# Mutations at the interface between a nanobody and a *Portibacter* muconolactone isomerase domain

The target was the muconolactone isomerase domain-containing protein from *Portibacter*.

Target sequence: MEDNRQYMVEFDVYYQIDGEFESKIPSQRDAISRLFAQGKLLSYSLSKERTKLWGVFLVSSESELIQLIEKLPLTRFMDYDYNELLFHNGLSLIPTMSLN

Starting nanobody, numbered sequentially along the chain: EVQLQASGGGLVQAGGSLRLSCAASGRTFLGNAMAWFRQAPGKEREFVTAIIGLAGDTSYTDSVKGRFTISRDNAKNTVYLEMNSLKPEDTAVYYCATRKKVRLLFPELEGFYDYWGQGTQVTVSS

The structures and binding outcomes in this document were all computed by a structure prediction model, and none was measured.

## L30->M + R99->F + L105->R

The first mutant changed three binder residues. In CDR1, L30 packed on the target's S63 and I66. In CDR3, R99 formed a salt bridge with the target's D79, and L105 packed against its Y14. The effect of the three mutations on binding was predicted to be strongly detrimental, and the starting design remained the running best. The model gave no reliable placement for this mutant, so its contacts could not be compared. Losing the positive charge opposite D79 may have contributed, but the mutations were not separated.

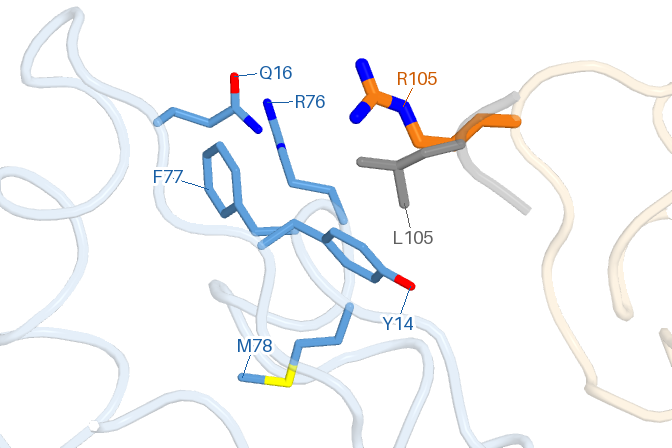
Close-up of L105->R, with the old side chain in gray, the new one in orange and the target's Y14, Q16, R76, F77 and M78 in blue. Only one of the repeated predictions is pictured each time, with dashes for its possible hydrogen bonds; a bond that most other predictions lack is treated as absent in the text.

## F29->Y

Binder residue F29, in CDR1, made no steady contact with the target. Tyrosine keeps the aromatic ring and adds a hydroxyl group. Provided Y29 was present, the binder's hold on the target was predicted to tighten greatly, and this mutant became the running best. Y29 packed on the target's D81 and Y82, and the whole pose shifted. Binder R27 gained a hydrogen bond to the target's N83, while L30 reached E62 and made a backbone hydrogen bond to Y82. In exchange, L54 no longer packed on E70, and K100 lost its contacts with D81, including a salt bridge. A ring with a polar edge probably suited this mixed acidic and aromatic patch.

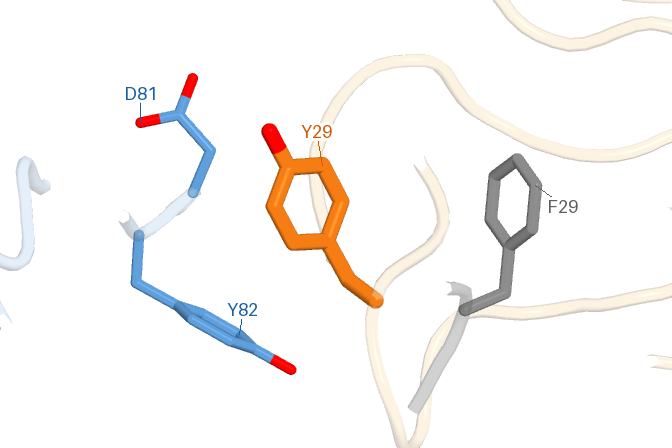
Close-up of F29->Y, with the old binder laid onto the new pose and the target's D81 and Y82 shown.

## T28->I + L54->I + P107->L

Binder L54, in CDR2, packed on the target's Q67 and made a backbone hydrogen bond to E70. Neither T28 in CDR1 nor P107 in CDR3 had a steady contact. When the three mutations were introduced into the running best, binding to the target was predicted to decline, and they were not kept. I54 nevertheless packed on more of the target, touching S63, I66, Q67 and E70, and the backbone hydrogen bond survived. The contacts therefore do not explain the decline.

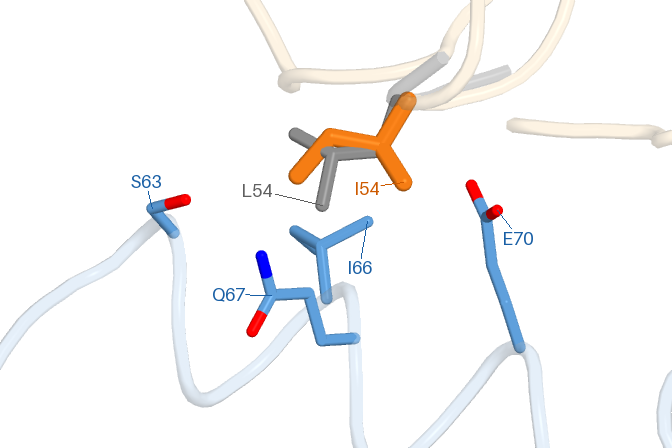
Close-up of L54->I, with the target's S63, I66, Q67 and E70.

## R99->M + V102->L + L105->R + F106->P

All four mutations lay in CDR3. R99 held its salt bridge with the target's D79, and V102 packed on Y80 and paired with it backbone to backbone. L105 now packed on the target's R76, and F106 came only marginally close to Y14. The effect on binding was predicted to be severely detrimental, and the running best was unchanged. No dependable pose emerged. One plausible factor was charge, since R105 would have brought a second arginine towards R76 while M99 gave up the attraction to D79.

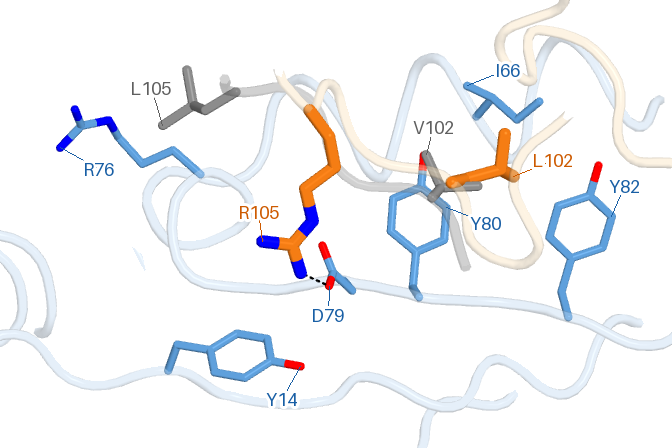
Close-up of V102->L and L105->R, with the target's Y14, I66, R76, D79, Y80 and Y82.

## F106->P

This mutant tested the proline at position 106 by itself, replacing a phenylalanine that made slight contact with the target's Y14. Provided P106 was present, the binder's hold on the target was predicted to loosen drastically, and F106 was retained. The model again reached no trustworthy placement. So slight a contact seems too little to account for the loss, and proline's rigid backbone may have disturbed the loop.

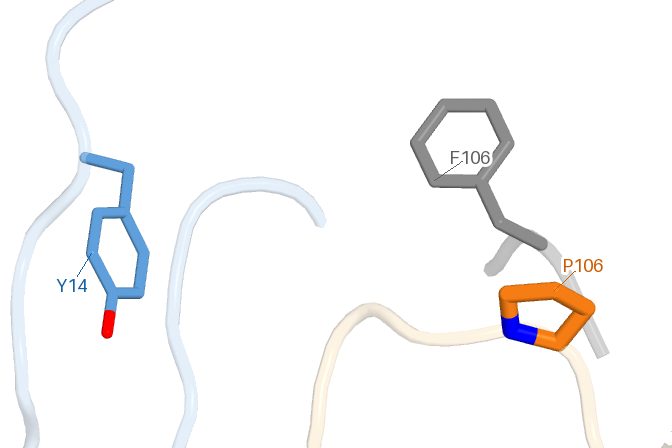
Close-up of F106->P, with the target's Y14.

## Y29->L + L54->K + V102->K + L105->Q

Here the binder's Y29, which packed on the target's D81 and Y82, was changed together with L54 on Q67, V102 on Y80 and L105 on R76. When these mutations were introduced into the running best, binding to the target was predicted to fall sharply, and none was carried forward. The pose could not be assigned with confidence. Removing the ring at position 29 and placing a charged side chain where V102 had packed were both possible causes.

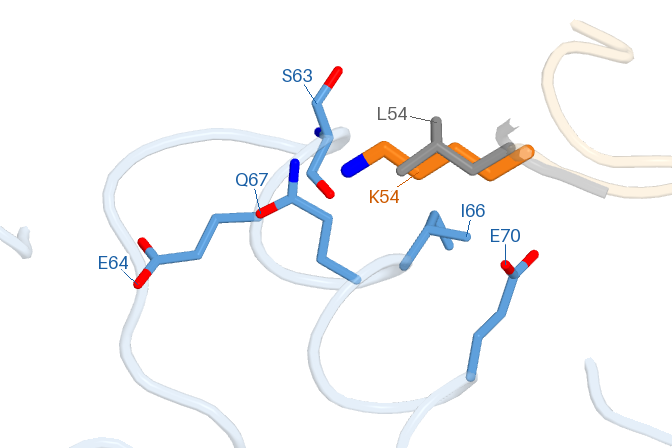
Close-up of L54->K, with the mutant laid onto the earlier design's pose and the target's S63, E64, I66, Q67 and E70 shown.

## T28->I + Y29->R + L54->I + A55->G

Y29 and L54 held the contacts already described, whereas binder residues T28 and A55 had no steady ones. The effect of the four mutations on binding was predicted to be highly detrimental, and the running best stood. This time a pose was available. R29 formed a salt bridge with the target's D81, hydrogen-bonded to the backbone of Y82 and packed on that residue. Elsewhere, I54 touched only I66 and lost the backbone hydrogen bond to E70, while binder K101 lost its salt bridge with E10 and its packing on D81. The new salt bridge apparently did not compensate for these losses.

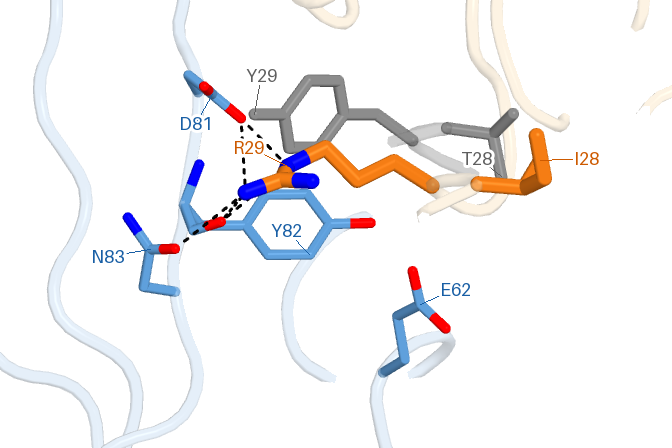
Close-up of Y29->R and T28->I, with the target's E62, D81, Y82 and N83.

## L105->E

Binder L105 packed on the target's R76, and glutamate placed a negative charge beside that arginine. Provided E105 was present, the binder's hold on the target was predicted to stay about the same, so the running best kept L105. E105 still packed on R76 and added a salt bridge. The gain in charge pairing may have been offset by the loss of a greasy side chain.

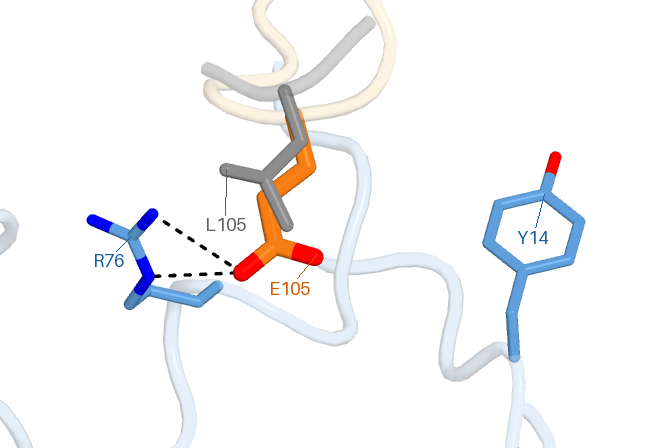
Close-up of L105->E, with the target's Y14 and R76.

## A55->G + L105->E + E108->T + F112->D

This mutant combined L105->E with changes at three binder positions that had no steady contact: A55 in CDR2, and E108 and F112 in CDR3. When the four were introduced into the running best, binding to the target was predicted to improve, and all became part of the new running best. E105 now made only a faint approach to R76, while binder L104 began to pack on the target's T75. As L105->E had been neutral by itself, the benefit probably depended on the other mutations or on the combination. The contacts do not show which.

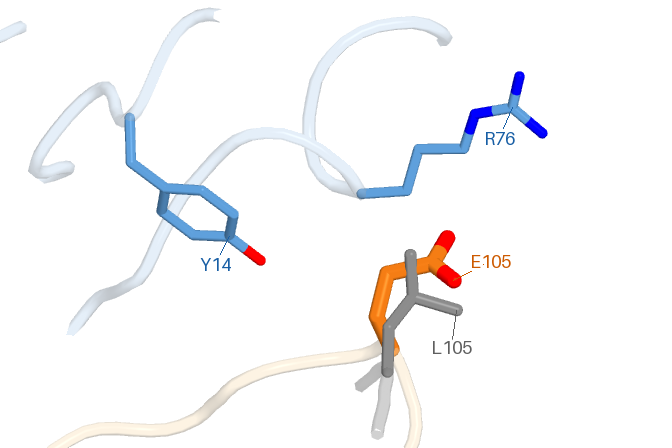
Close-up of L105->E, with the target's Y14 and R76.

## Y29->Q + R99->K + R103->V + E105->K

In the running best, binder R103 packed on the target's Y14 and D79 and formed a salt bridge with D79, as R99 also did. Y29 packed on D81 and Y82, and E105 lay near R76. The effect of the mutations on binding was predicted to be profoundly detrimental, and they were discarded. No pose was confidently predicted. V103 could not have kept the charge pairing with D79, and K105 would have faced R76 with like charge. Either might have contributed.

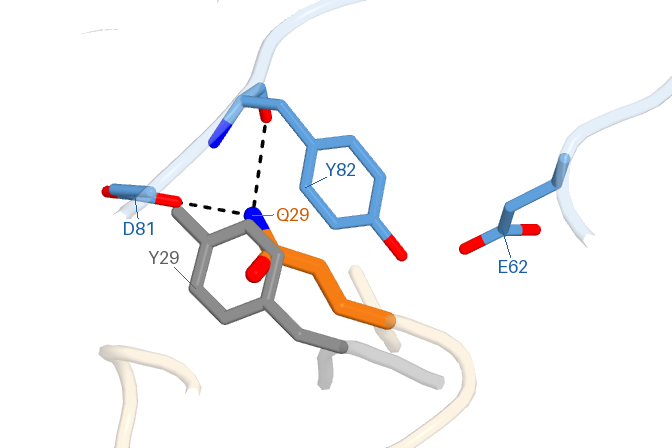
Close-up of Y29->Q, with the target's E62, D81 and Y82.

## R27->Q + Y29->W + L54->F + V102->D

Binder R27 hydrogen-bonded to the target's N83, L54 packed on I66 and Q67, and Y29 and V102 kept their earlier contacts. Provided these four mutations were present, the binder's hold on the target was predicted to loosen very markedly, and the running best did not change. Its placement was left unresolved. D102 may have been especially unfavorable, because Y80 lies between two acidic target residues, D79 and D81.

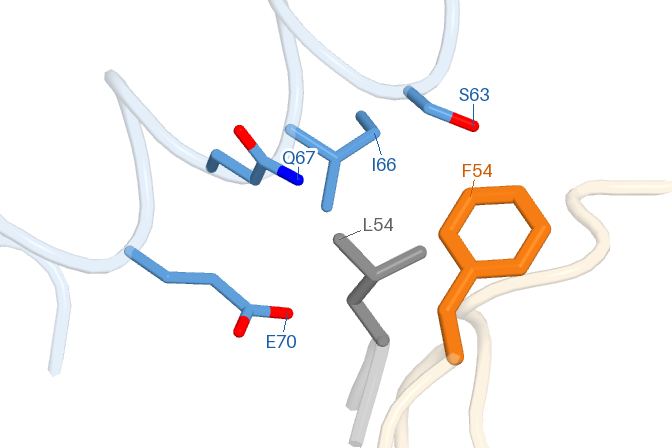
Close-up of L54->F, with the mutant laid onto the earlier design's pose and the target's S63, I66, Q67 and E70 shown.

## Y29->A + L30->F + R103->L

Binder L30 packed on the target's E62, S63 and I66 and made its backbone hydrogen bond to Y82. Y29 and R103 held D81 and Y82, and Y14 and D79, respectively. When the three mutations were introduced into the running best, binding to the target was predicted to drop steeply, and they were rejected. No firm pose was obtained. The mutant gave up both the ring at position 29 and the charge at position 103, a likely but unseparated cause.

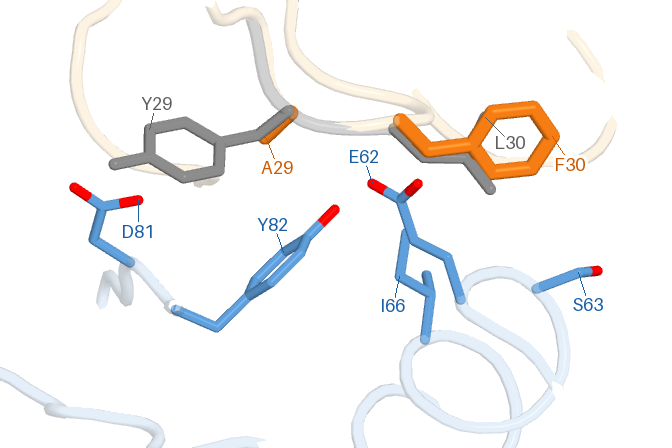
Close-up of L30->F and Y29->A, with the target's E62, S63, I66, D81 and Y82.

## A33->P + R99->G + V102->L

Binder A33, in CDR1, had no steady contact, while R99 paired with the target's D79 and V102 with Y80. The effect of this set on binding was predicted to be extremely detrimental, and the running best was kept. The model did not settle on a pose. Glycine has no side chain with which to replace the salt bridge to D79, which may be part of the reason.

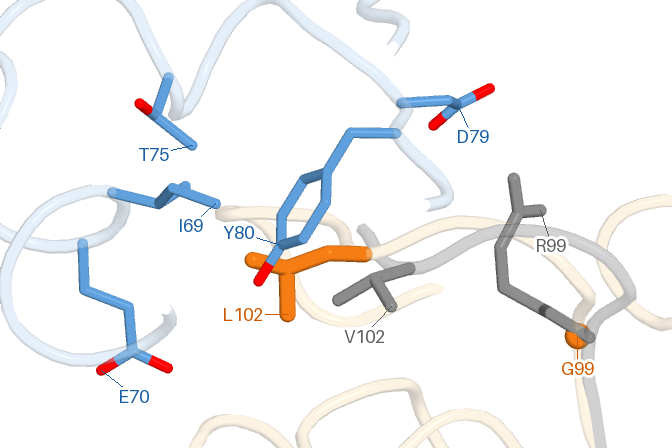
Close-up of V102->L and R99->G, with the mutant laid onto the earlier design's pose and the target's I69, E70, T75, D79 and Y80 shown.

## N32->I + A33->P + P107->E

None of these binder residues, two in CDR1 and one in CDR3, steadily touched the target. Provided all three mutations were present, the binder's hold on the target was predicted to tighten, and the mutant became the running best. The new side chains made no steady contacts either, so the interface does not explain the gain. P33 was evidently tolerated in this setting.

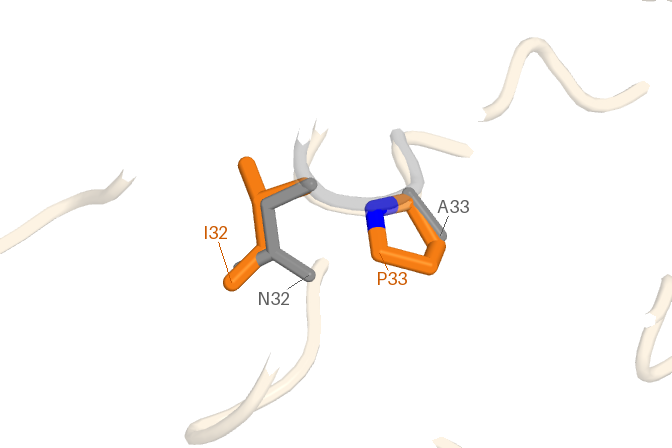
Close-up of N32->I and A33->P, where no target residue is close enough to be drawn.

## Y29->N

Asparagine replaced the binder tyrosine that packed on the target's D81 and Y82. When N29 was introduced into the running best, binding to the target was predicted to decline, and Y29 was retained. N29 hydrogen-bonded to D81 and still packed on Y82. Polarity was thus preserved, and the missing aromatic ring is the likelier cause.

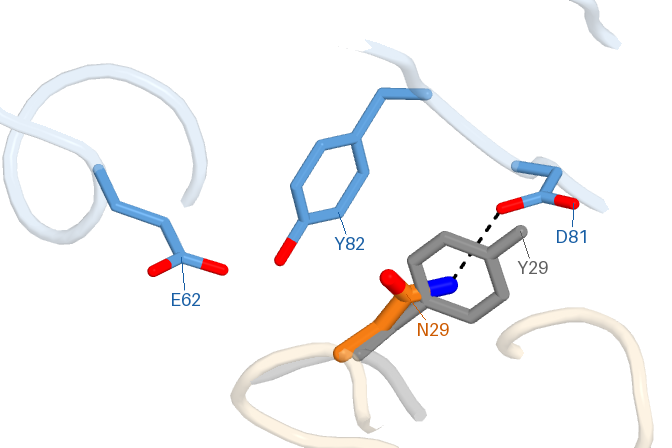
Close-up of Y29->N, with the target's E62, D81 and Y82.

## L30->M + R103->H + L104->V

L30 held its established contacts, R103 packed on the target's Y14 and bridged to D79, and L104 packed on E70 and T75. The effect of the three mutations on binding was predicted to be detrimental, and they were set aside. M30 kept the old contacts and added a backbone hydrogen bond to E62. H103 had only a hydrogen bond to D79, V104 packed on T75 and R76, and binder L54 lost I66. The weaker hold of H103 may have mattered most, though this was not isolated.

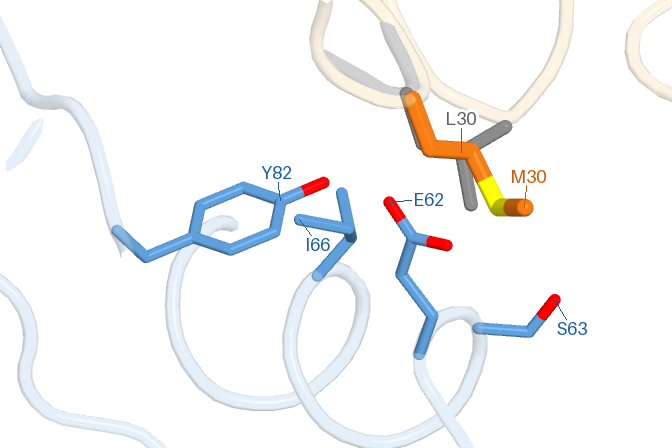
Close-up of L30->M, with the target's E62, S63, I66 and Y82.

## R27->Q + L54->F + R99->I + E105->P

Binder R27 hydrogen-bonded to N83 and to the backbone of Y82 on the target, L54 packed on I66 and Q67, R99 bridged to D79, and E105 bridged to R76. Provided these mutations were present, the binder's hold on the target was predicted to loosen severely, and the running best survived. No credible pose was found. I99 and P105 each removed a charge that had been paired across the interface, which plausibly contributed.

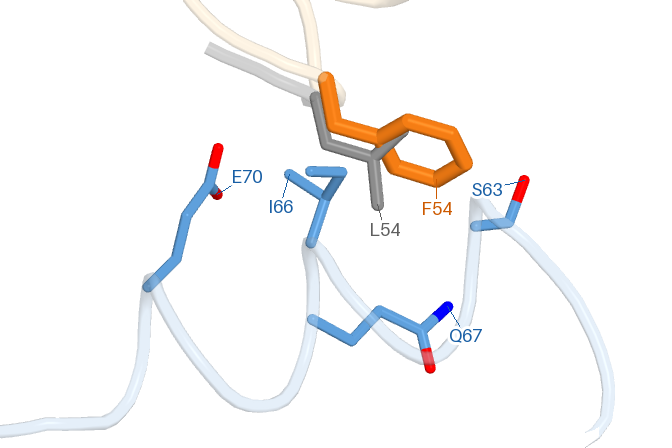
Close-up of L54->F, with the mutant laid onto the earlier design's pose and the target's S63, I66, Q67 and E70 shown.

## The overall best design

The overall best was the mutant that introduced N32->I + A33->P + P107->E, which also carried F29->Y and A55->G + L105->E + E108->T + F112->D. It was predicted to bind far better than the starting design.

Final nanobody: EVQLQASGGGLVQAGGSLRLSCAASGRTYLGIPMAWFRQAPGKEREFVTAIIGLGGDTSYTDSVKGRFTISRDNAKNTVYLEMNSLKPEDTAVYYCATRKKVRLEFETLEGDYDYWGQGTQVTVSS

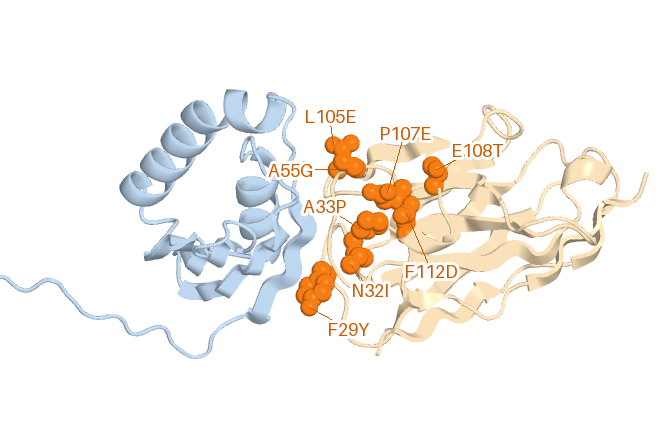
The whole final complex, with the target in pale blue, the binder in pale orange and the side chains that differ from the start as orange spheres.

## What this target wants from a binder

The predictions favored tyrosine at binder position 29, against the target's D81 and Y82. Phenylalanine and asparagine were each poorer in direct comparisons, which suggests that both the ring and its polar group counted. Leucines at 30 and 54 suited the helical surface around S63, I66 and Q67, although their replacements were only tested alongside other mutations.

The target's acidic residues favored positive charge from CDR3. R99 and R103 paired with D79, and K101, which was never varied, paired with E10 and D12. Every set that replaced R99 or R103 was predicted to do worse, even when lysine preserved the charge at 99. V102 packed on Y80, and sets containing leucine, lysine or aspartate there all fared badly. R27 was likewise lost only in failing sets.

Position 105 accepted leucine or glutamate, with glutamate able to pair with R76. Arginine and lysine there appeared only in failing sets and are best avoided on grounds of charge. Proline at 106 is the clearest substitution to avoid, since it was predicted to be highly damaging by itself. Finally, positions without target contacts still mattered: two improvements came from sets made up largely or entirely of such changes, for reasons the contacts do not reveal.